# Mutating a nanobody against a YopX domain protein

The target, a YopX domain-containing protein from Paenibacillaceae: MRKIILKAVDEFDKKLYSVSAIDFKKNKISVQFKGNLENVYEFEDICIIQSTEMIDNNGNEVYESDLLSDGVKTFCINYNKSKGLYCGTEVNSVEEESLEVLLRRRFIVVGNFYTEKAR

The starting binder, a 120-residue nanobody: QVQLVESGGGLVQAGGSLRLSCAASGSRRRFGYRGWYRQAPGKQREVVATSVGGGLIDYADSVKGRFTISRDNDKNTVDLQMNNLKPEDTADYYCRASKLTFLAELEDYWGQGTQVTVSS

Co-folded model of the target and the binder:
Amino acid sequence: MRKIILKAVDEFDKKLYSVSAIDFKKNKISVQFKGNLENVYEFEDICIIQSTEMIDNNGNEVYESDLLSDGVKTFCINYNKSKGLYCGTEVNSVEEESLEVLLRRRFIVVGNFYTEKAR
Amino acid sequence: QVQLVESGGGLVQAGGSLRLSCAASGSRRRFGYRGWYRQAPGKQREVVATSVGGGLIDYADSVKGRFTISRDNDKNTVDLQMNNLKPEDTADYYCRASKLTFLAELEDYWGQGTQVTVSS
């Protein structure tokens, strides 16, 4: 059975949190903060990120919004609807490449598009 | 709708300084990328300075050491401090911001630009 694994980034501290609930009726997202404590956010105040279920050469799981780099170029992982696959878009240009090719070229996770912490 | 508005351009003598500012409206948060680009007459638009995530800042070689990009999260702005300006810095300067939709699709936004003229 495929699990739904969602993370969220808090705009204030820019850390990744596990999503515990999504309330589509009230447009609210609950995240696990500390132990059994949770924070509740409006949709517009937090970013939801899904796993791509792919792994870089360092063993890092790749998520939507991750930054992948080979030391020269850095790509933001995004979904390309027209191709039906995850791609990276180079942050300083319009260059696009599939996530699979980036991983074969040994790109690794170096950060996240929204968080301050490098991974 | 998201709008990016640049300000702070103008005429300055070589060696002078200007501070450009880009304010975003219609989306107060969730831009992972902020950048400054410039385009001189007859040339292609080029990247000047970028900020992605919280700590990945990059500069074009021609401006490194003279220009500084910074964010102000409370004002939803990104600024470019330009020091020791040279005539070759004369260009239209454009602000760029990018975010991901809920479906992880990239959205790019561009400002209309502000003119910087550096006289010799």

The site includes target residues F113 and Y114 in a loop, another loop around V91 and N92, strand residues such as L67 and N78, and the acidic E11, E44 and D45. Numbering is sequential along each chain, not an antibody scheme. All structures and changes in binding here are computed, not measured. Each mutant is compared with its parent, the best design so far.

## L106→M

With L106→M installed, the nanobody is predicted to be a superior binder. In CDR3, leucine packs on target N78 and T89. Methionine keeps both and adds C76 and F113, probably because its unbranched chain reaches farther. The mutant becomes the parent.

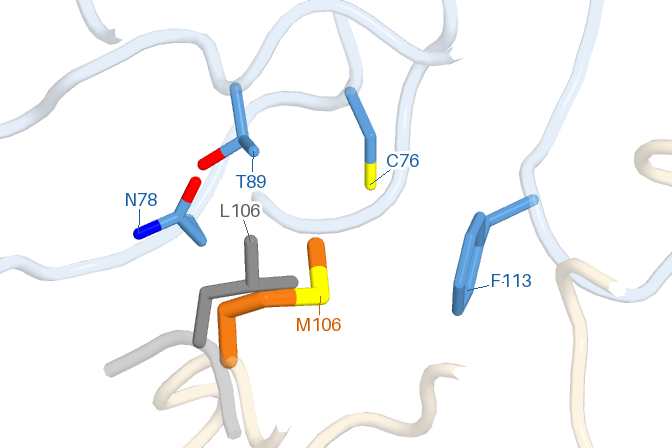
L106→M beside target C76, N78, T89 and F113, with the old side chain gray, the new orange and target residues blue. Dashes in these pictures mark polar contacts in a single prediction; the text goes by what most predictions agree on, which may be fewer bonds.

## R30→G

R30→G pushes predicted binding upward. The CDR1 arginine lies against target E11 and K14, close to the lysine's positive charge. Glycine gives up that packing but retains the backbone hydrogen bond to E11, so relief of repulsion may explain the gain. It is carried forward.

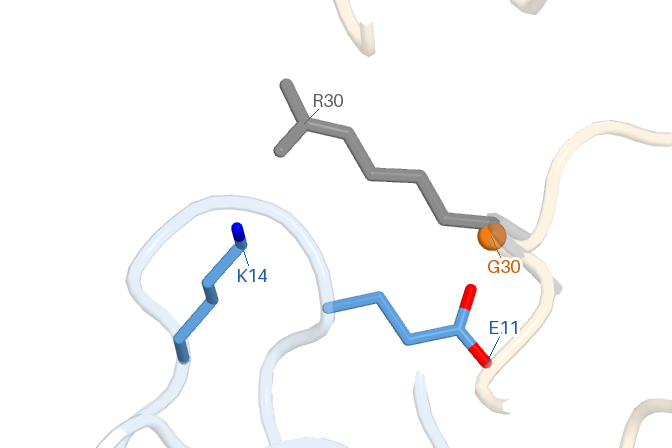
R30→G with target E11 and K14.

## G54→D

If G54→D is made, modelled binding stays about level. The CDR2 glycine forms a backbone hydrogen bond with target T115. Aspartate instead packs against E116, where like charges may cancel any benefit. The parent is unchanged.

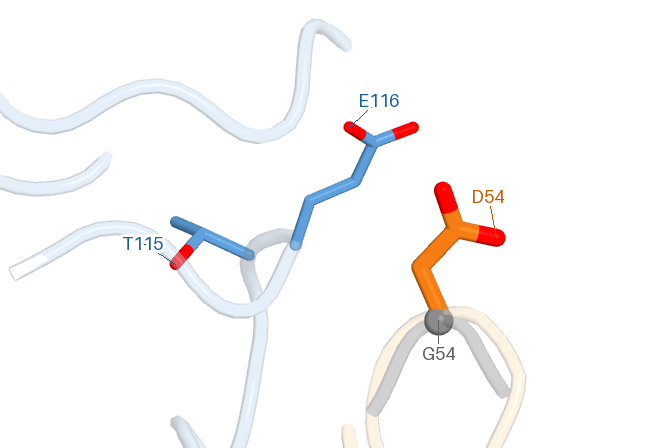
G54→D with target T115 and E116.

## G30→T, G32→E and L100→D

The mutant with G30→T, G32→E and L100→D is computed to bind far worse than the parent, and cannot be placed reliably on the target. In the parent, G30 bonds to target E11, G32 grazes F113 and Y114, and CDR3's L100 packs among C47, S65, F113 and Y114. Acids near those aromatic rings could be costly, but no mutation is isolated.

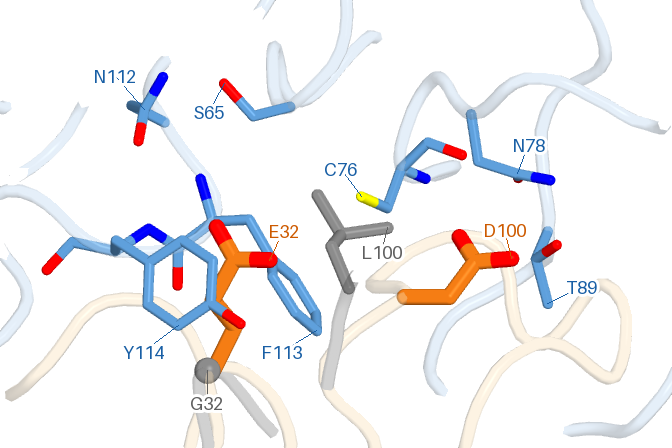
L100→D and G32→E, laid onto the parent's pose, with target S65, N78, F113 and Y114.

## R29→L, K99→R and L100→H

If the binder takes on R29→L, K99→R and L100→H, its engagement is expected to be severely impaired. No convincing complex emerges. Binder R29 loses a charge suited to its target neighbours E11 and E44, and a polar ring replaces the well-packed L100. Either could matter, whereas K99 only brushes F113 and Y114.

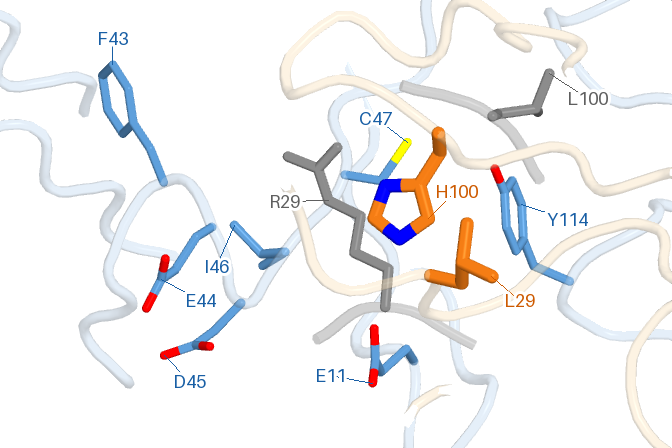
L100→H and R29→L with target E11, E44, C47 and Y114.

## F31→Y and Y33→G

Introducing F31→Y and Y33→G into CDR1 lowers predicted affinity. Either ring at position 31 hardly meets target Y114. Binder Y33, however, packs on V91 and F113 and hydrogen-bonds to the V91 backbone, all of which glycine forfeits. That is the likelier cause, although binder R28 also loses its salt bridges to E44 and D45.

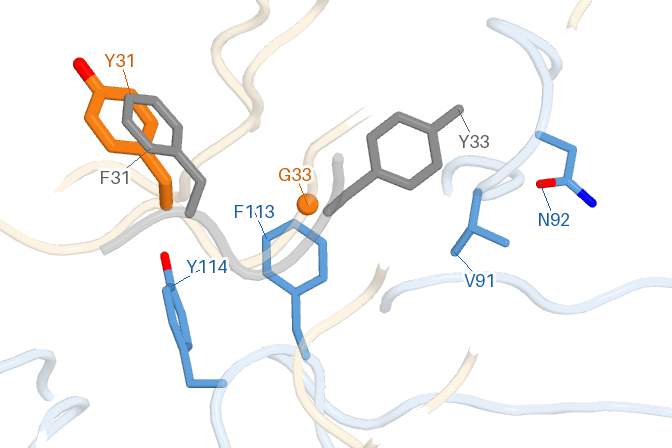
Y33→G and F31→Y with target V91, F113 and Y114.

## A104→L

With A104→L installed, the model gives a far inferior binder with no dependable pose. This CDR3 alanine rests on target E64 and makes a backbone hydrogen bond with Y79. A branched hydrophobic group may be hard to accommodate while keeping that bond.

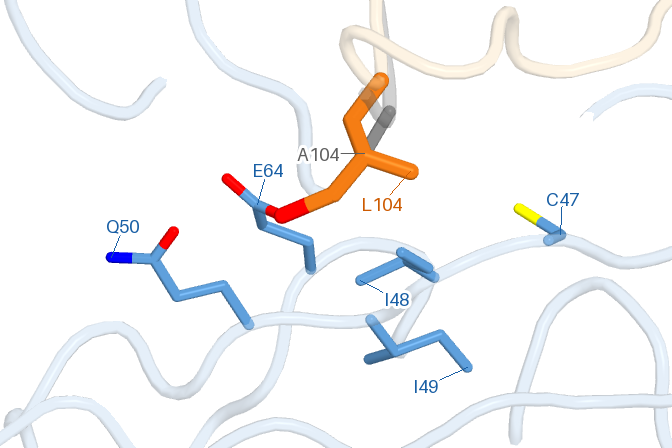
A104→L with target C47, I48 and E64.

## R29→K, K99→R and L100→F

Together, R29→K, K99→R and L100→F push computed binding sharply downward, leaving the pose uncertain. Positions 29 and 99 stay positive, so suspicion falls on fitting a rigid ring into leucine's place beside target S65 and Y114. The combination cannot prove this.

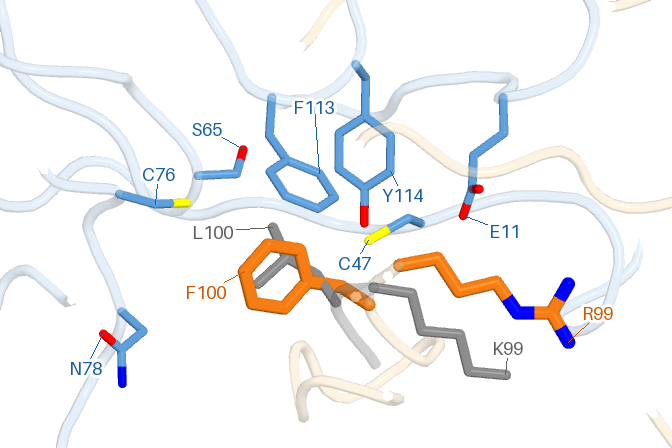
L100→F and K99→R with target E11, S65, F113 and Y114.

## G32→I

If G32→I is made, predicted binding drops steeply and no reliable complex forms. Glycine makes only glancing contact with target F113 and Y114. There may be no room for isoleucine, or CDR1 may need glycine's backbone freedom.

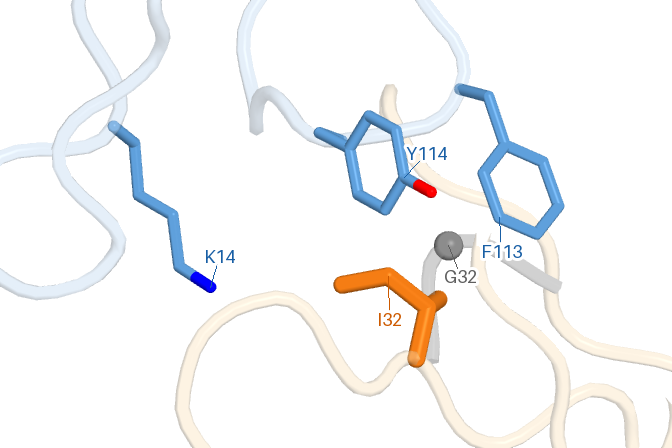
G32→I with target K14, F113 and Y114.

## D58→L

The D58→L mutant is modelled to bind about as well as the parent. At this CDR2 position, aspartate skims target N92, and leucine skims V91 too. Elsewhere, binder E105 gains a salt bridge to K81 while Y33 loses its bond to V91, perhaps an even trade. The mutation is not kept.

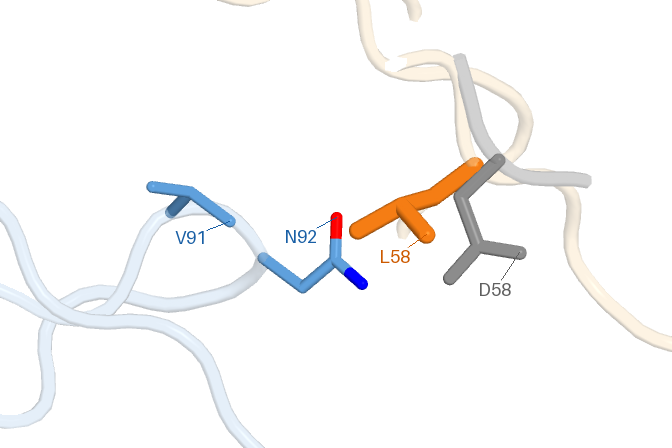
D58→L with target V91 and N92.

## G30→V, S98→K and L100→R

If the binder takes on G30→V, S98→K and L100→R, its predicted engagement suffers badly, with no settled pose. Valine may constrain the backbone that bonds to target E11. The other mutations put long, charged chains near F113, which S98 grazes and L100 packs against. Their effects cannot be separated.

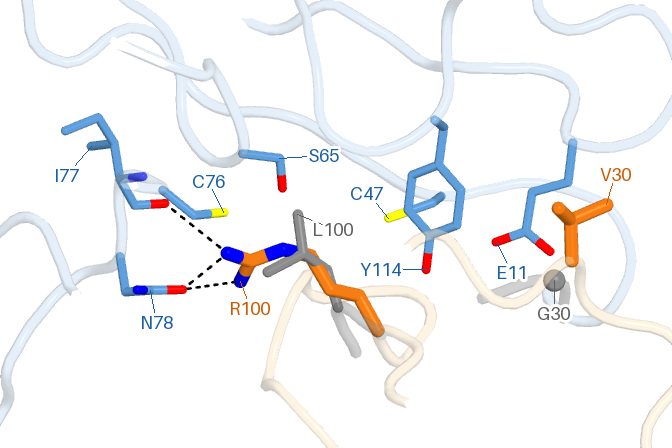
L100→R and G30→V with target E11, S65, N78 and Y114.

## D58→V

Introducing D58→V lowers computed affinity, even though valine packs on target N92 more closely than aspartate does. Since leucine is tolerated, lost charge is an unlikely reason. The contacts do not explain the result.

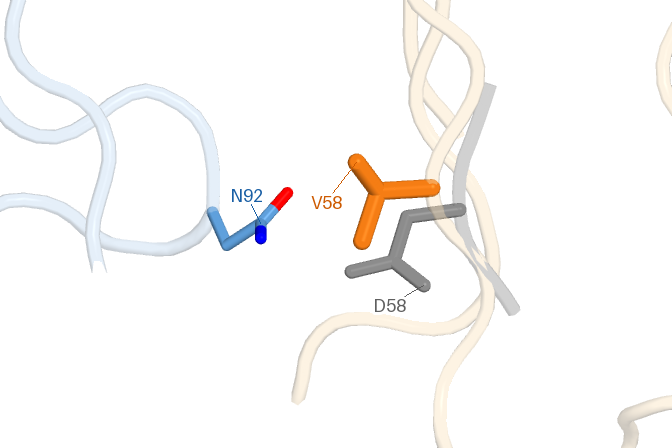
D58→V with target N92.

## R28→K

With R28→K installed, the nanobody is expected to be a roughly equivalent binder. The CDR1 arginine packs on target E44 and forms salt bridges with E44 and D45. Lysine keeps only the E44 bridge, which apparently suffices. The parent retains arginine.

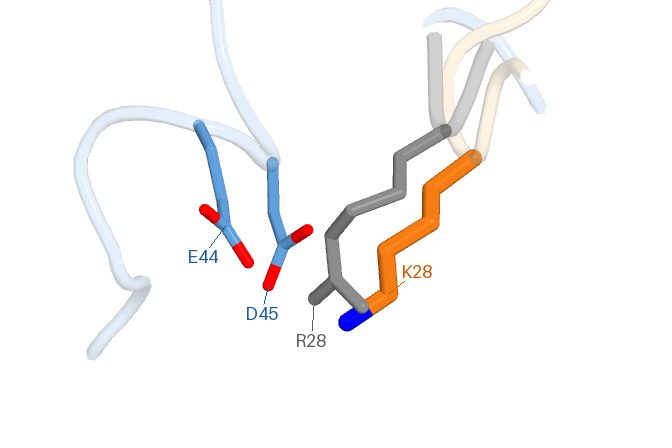
R28→K with target E44 and D45.

## L100→Y and A104→N

L100→Y and A104→N send modelled binding far downward, and the binder's placement becomes unreliable. Both enlarge CDR3 residues that anchor to the target, L100 through its backbone bond to Y114 and A104 through its bond to Y79. Either might disturb that fit.

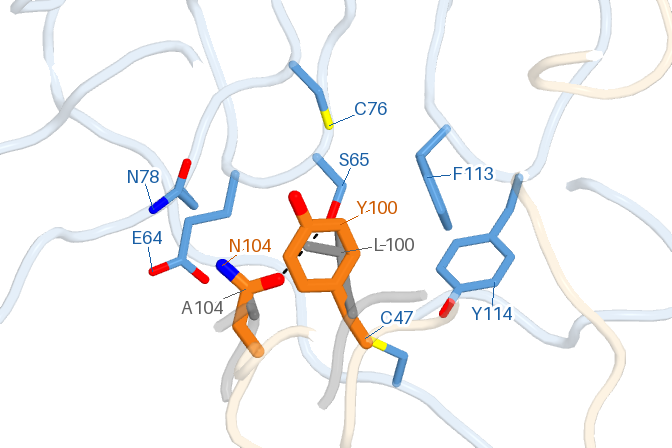
L100→Y and A104→N with target E64, S65, F113 and Y114.

## R28→S, T50→S and A104→K

If R28→S, T50→S and A104→K are made, predicted binding goes down. Serine at 28 abandons target E44 and D45, while serine at 50 preserves the hydrogen bond to N92. Lysine at 104 trades the E64 and Y79 contacts for a bond to the I48 backbone, so a long side chain can find a place here. Binder G53 also loses its backbone bond with F113. Any of these losses could contribute.

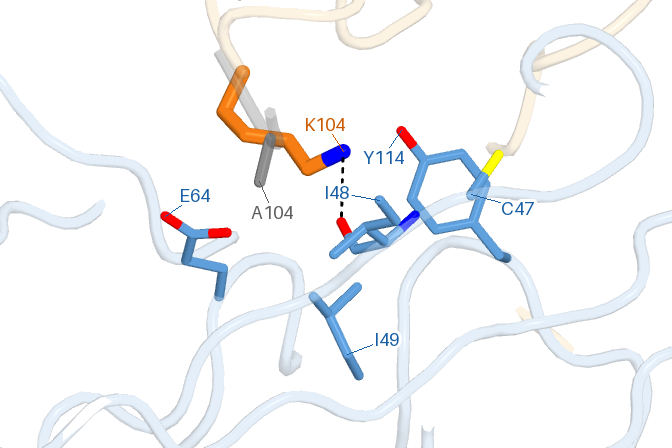
A104→K with target C47, I48 and E64.

## R96→Y

The R96→Y mutant is computed to bind worse than the parent. At the base of CDR3, arginine hydrogen-bonds to the backbone of target S93, whereas tyrosine finds no lasting contact. New packing elsewhere, of binder R29 on I46 and N73 on K14, seems not to compensate.

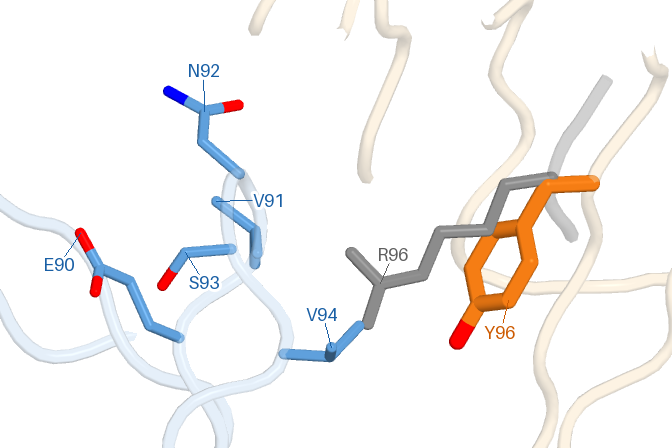
R96→Y with target N92, S93 and V94.

## V52→I and K99→R

If the binder takes on V52→I and K99→R, its engagement is predicted to be enhanced. In CDR2, isoleucine keeps valine's packing on target L67 and F113 and reaches V91, plausibly filling this hydrophobic patch better. Arginine, like lysine, remains peripheral, though it now brushes E11.

Binder N73 and N76 also meet target F12, and Y33 switches its hydrogen bond from V91 to N92, while the backbone bonds of G30 and G54 lapse. Neither mutation can take sole credit, and both enter the parent.

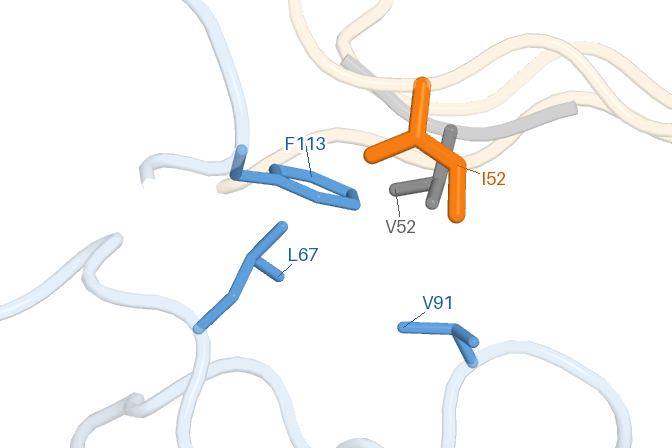
V52→I with target L67, V91 and F113.

## G54→D, S98→Q and A104→G

Introducing G54→D, S98→Q and A104→G raises predicted affinity. Aspartate restores the backbone bond with target T115 and packs on K14 and E116, the lysine perhaps offsetting the glutamate's repulsion. Glutamine packs on F113, which serine only grazes. Glycine leaves E64 but keeps the Y79 bond.

Binder Y33 shifts its packing from V91 to N92, and L100 no longer packs on C47 or Y114. G54→D alone is neutral in an earlier parent, so the gain may depend on its companions or the new background. All three are kept.

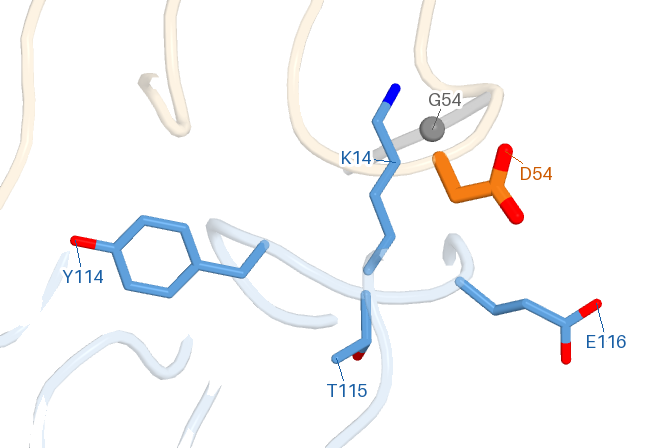
G54→D with target K14, Y114, T115 and E116.

## The final design

The best design overall: QVQLVESGGGLVQAGGSLRLSCAASGSRRGFGYRGWYRQAPGKQREVVATSIGDGLIDYADSVKGRFTISRDNDKNTVDLQMNNLKPEDTADYYCRAQRLTFLGEMEDYWGQGTQVTVSS

It carries R30→G, V52→I, G54→D, S98→Q, K99→R, A104→G and L106→M. It is predicted to bind far better than the starting nanobody, with a confidently modelled interface.

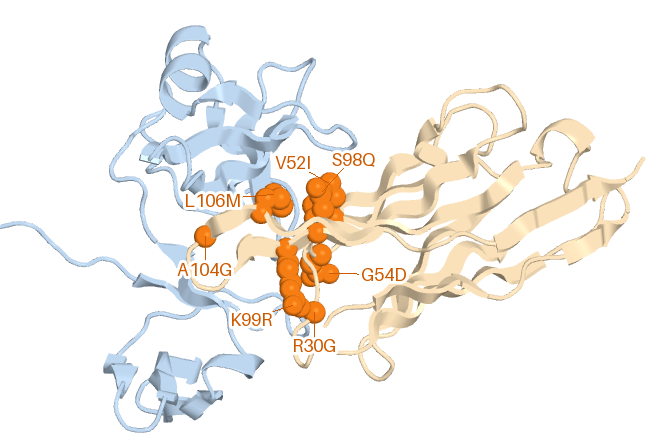
The final complex, with the target pale blue, the binder pale orange and mutated side chains as orange spheres.

## What the target wants

The predictions favor close packing around target F113, supplied by binder Y33, I52, Q98 and M106. Backbone hydrogen bonds frame this centre, from binder G53 to F113, D54 to T115, L100 to Y114 and G104 to Y79, while F102 packs on I29, F43 and I48. At the rim, they favor positive side chains at binder positions 28 and 29 facing the target's acids, arginine at 96 reaching S93, and hydroxyl groups at 33 and 50 for N92.

The models prefer glycine at binder positions 30 and 32, and alanine or glycine at 104. Leucine is the safest choice at 100, since every mutant replacing it fares far worse, though always with other mutations present. The changes to avoid are arginine at 30 beside target K14, isoleucine at 32, valine at 58, tyrosine at 96, leucine at 104 and, probably, removal of the ring at 33.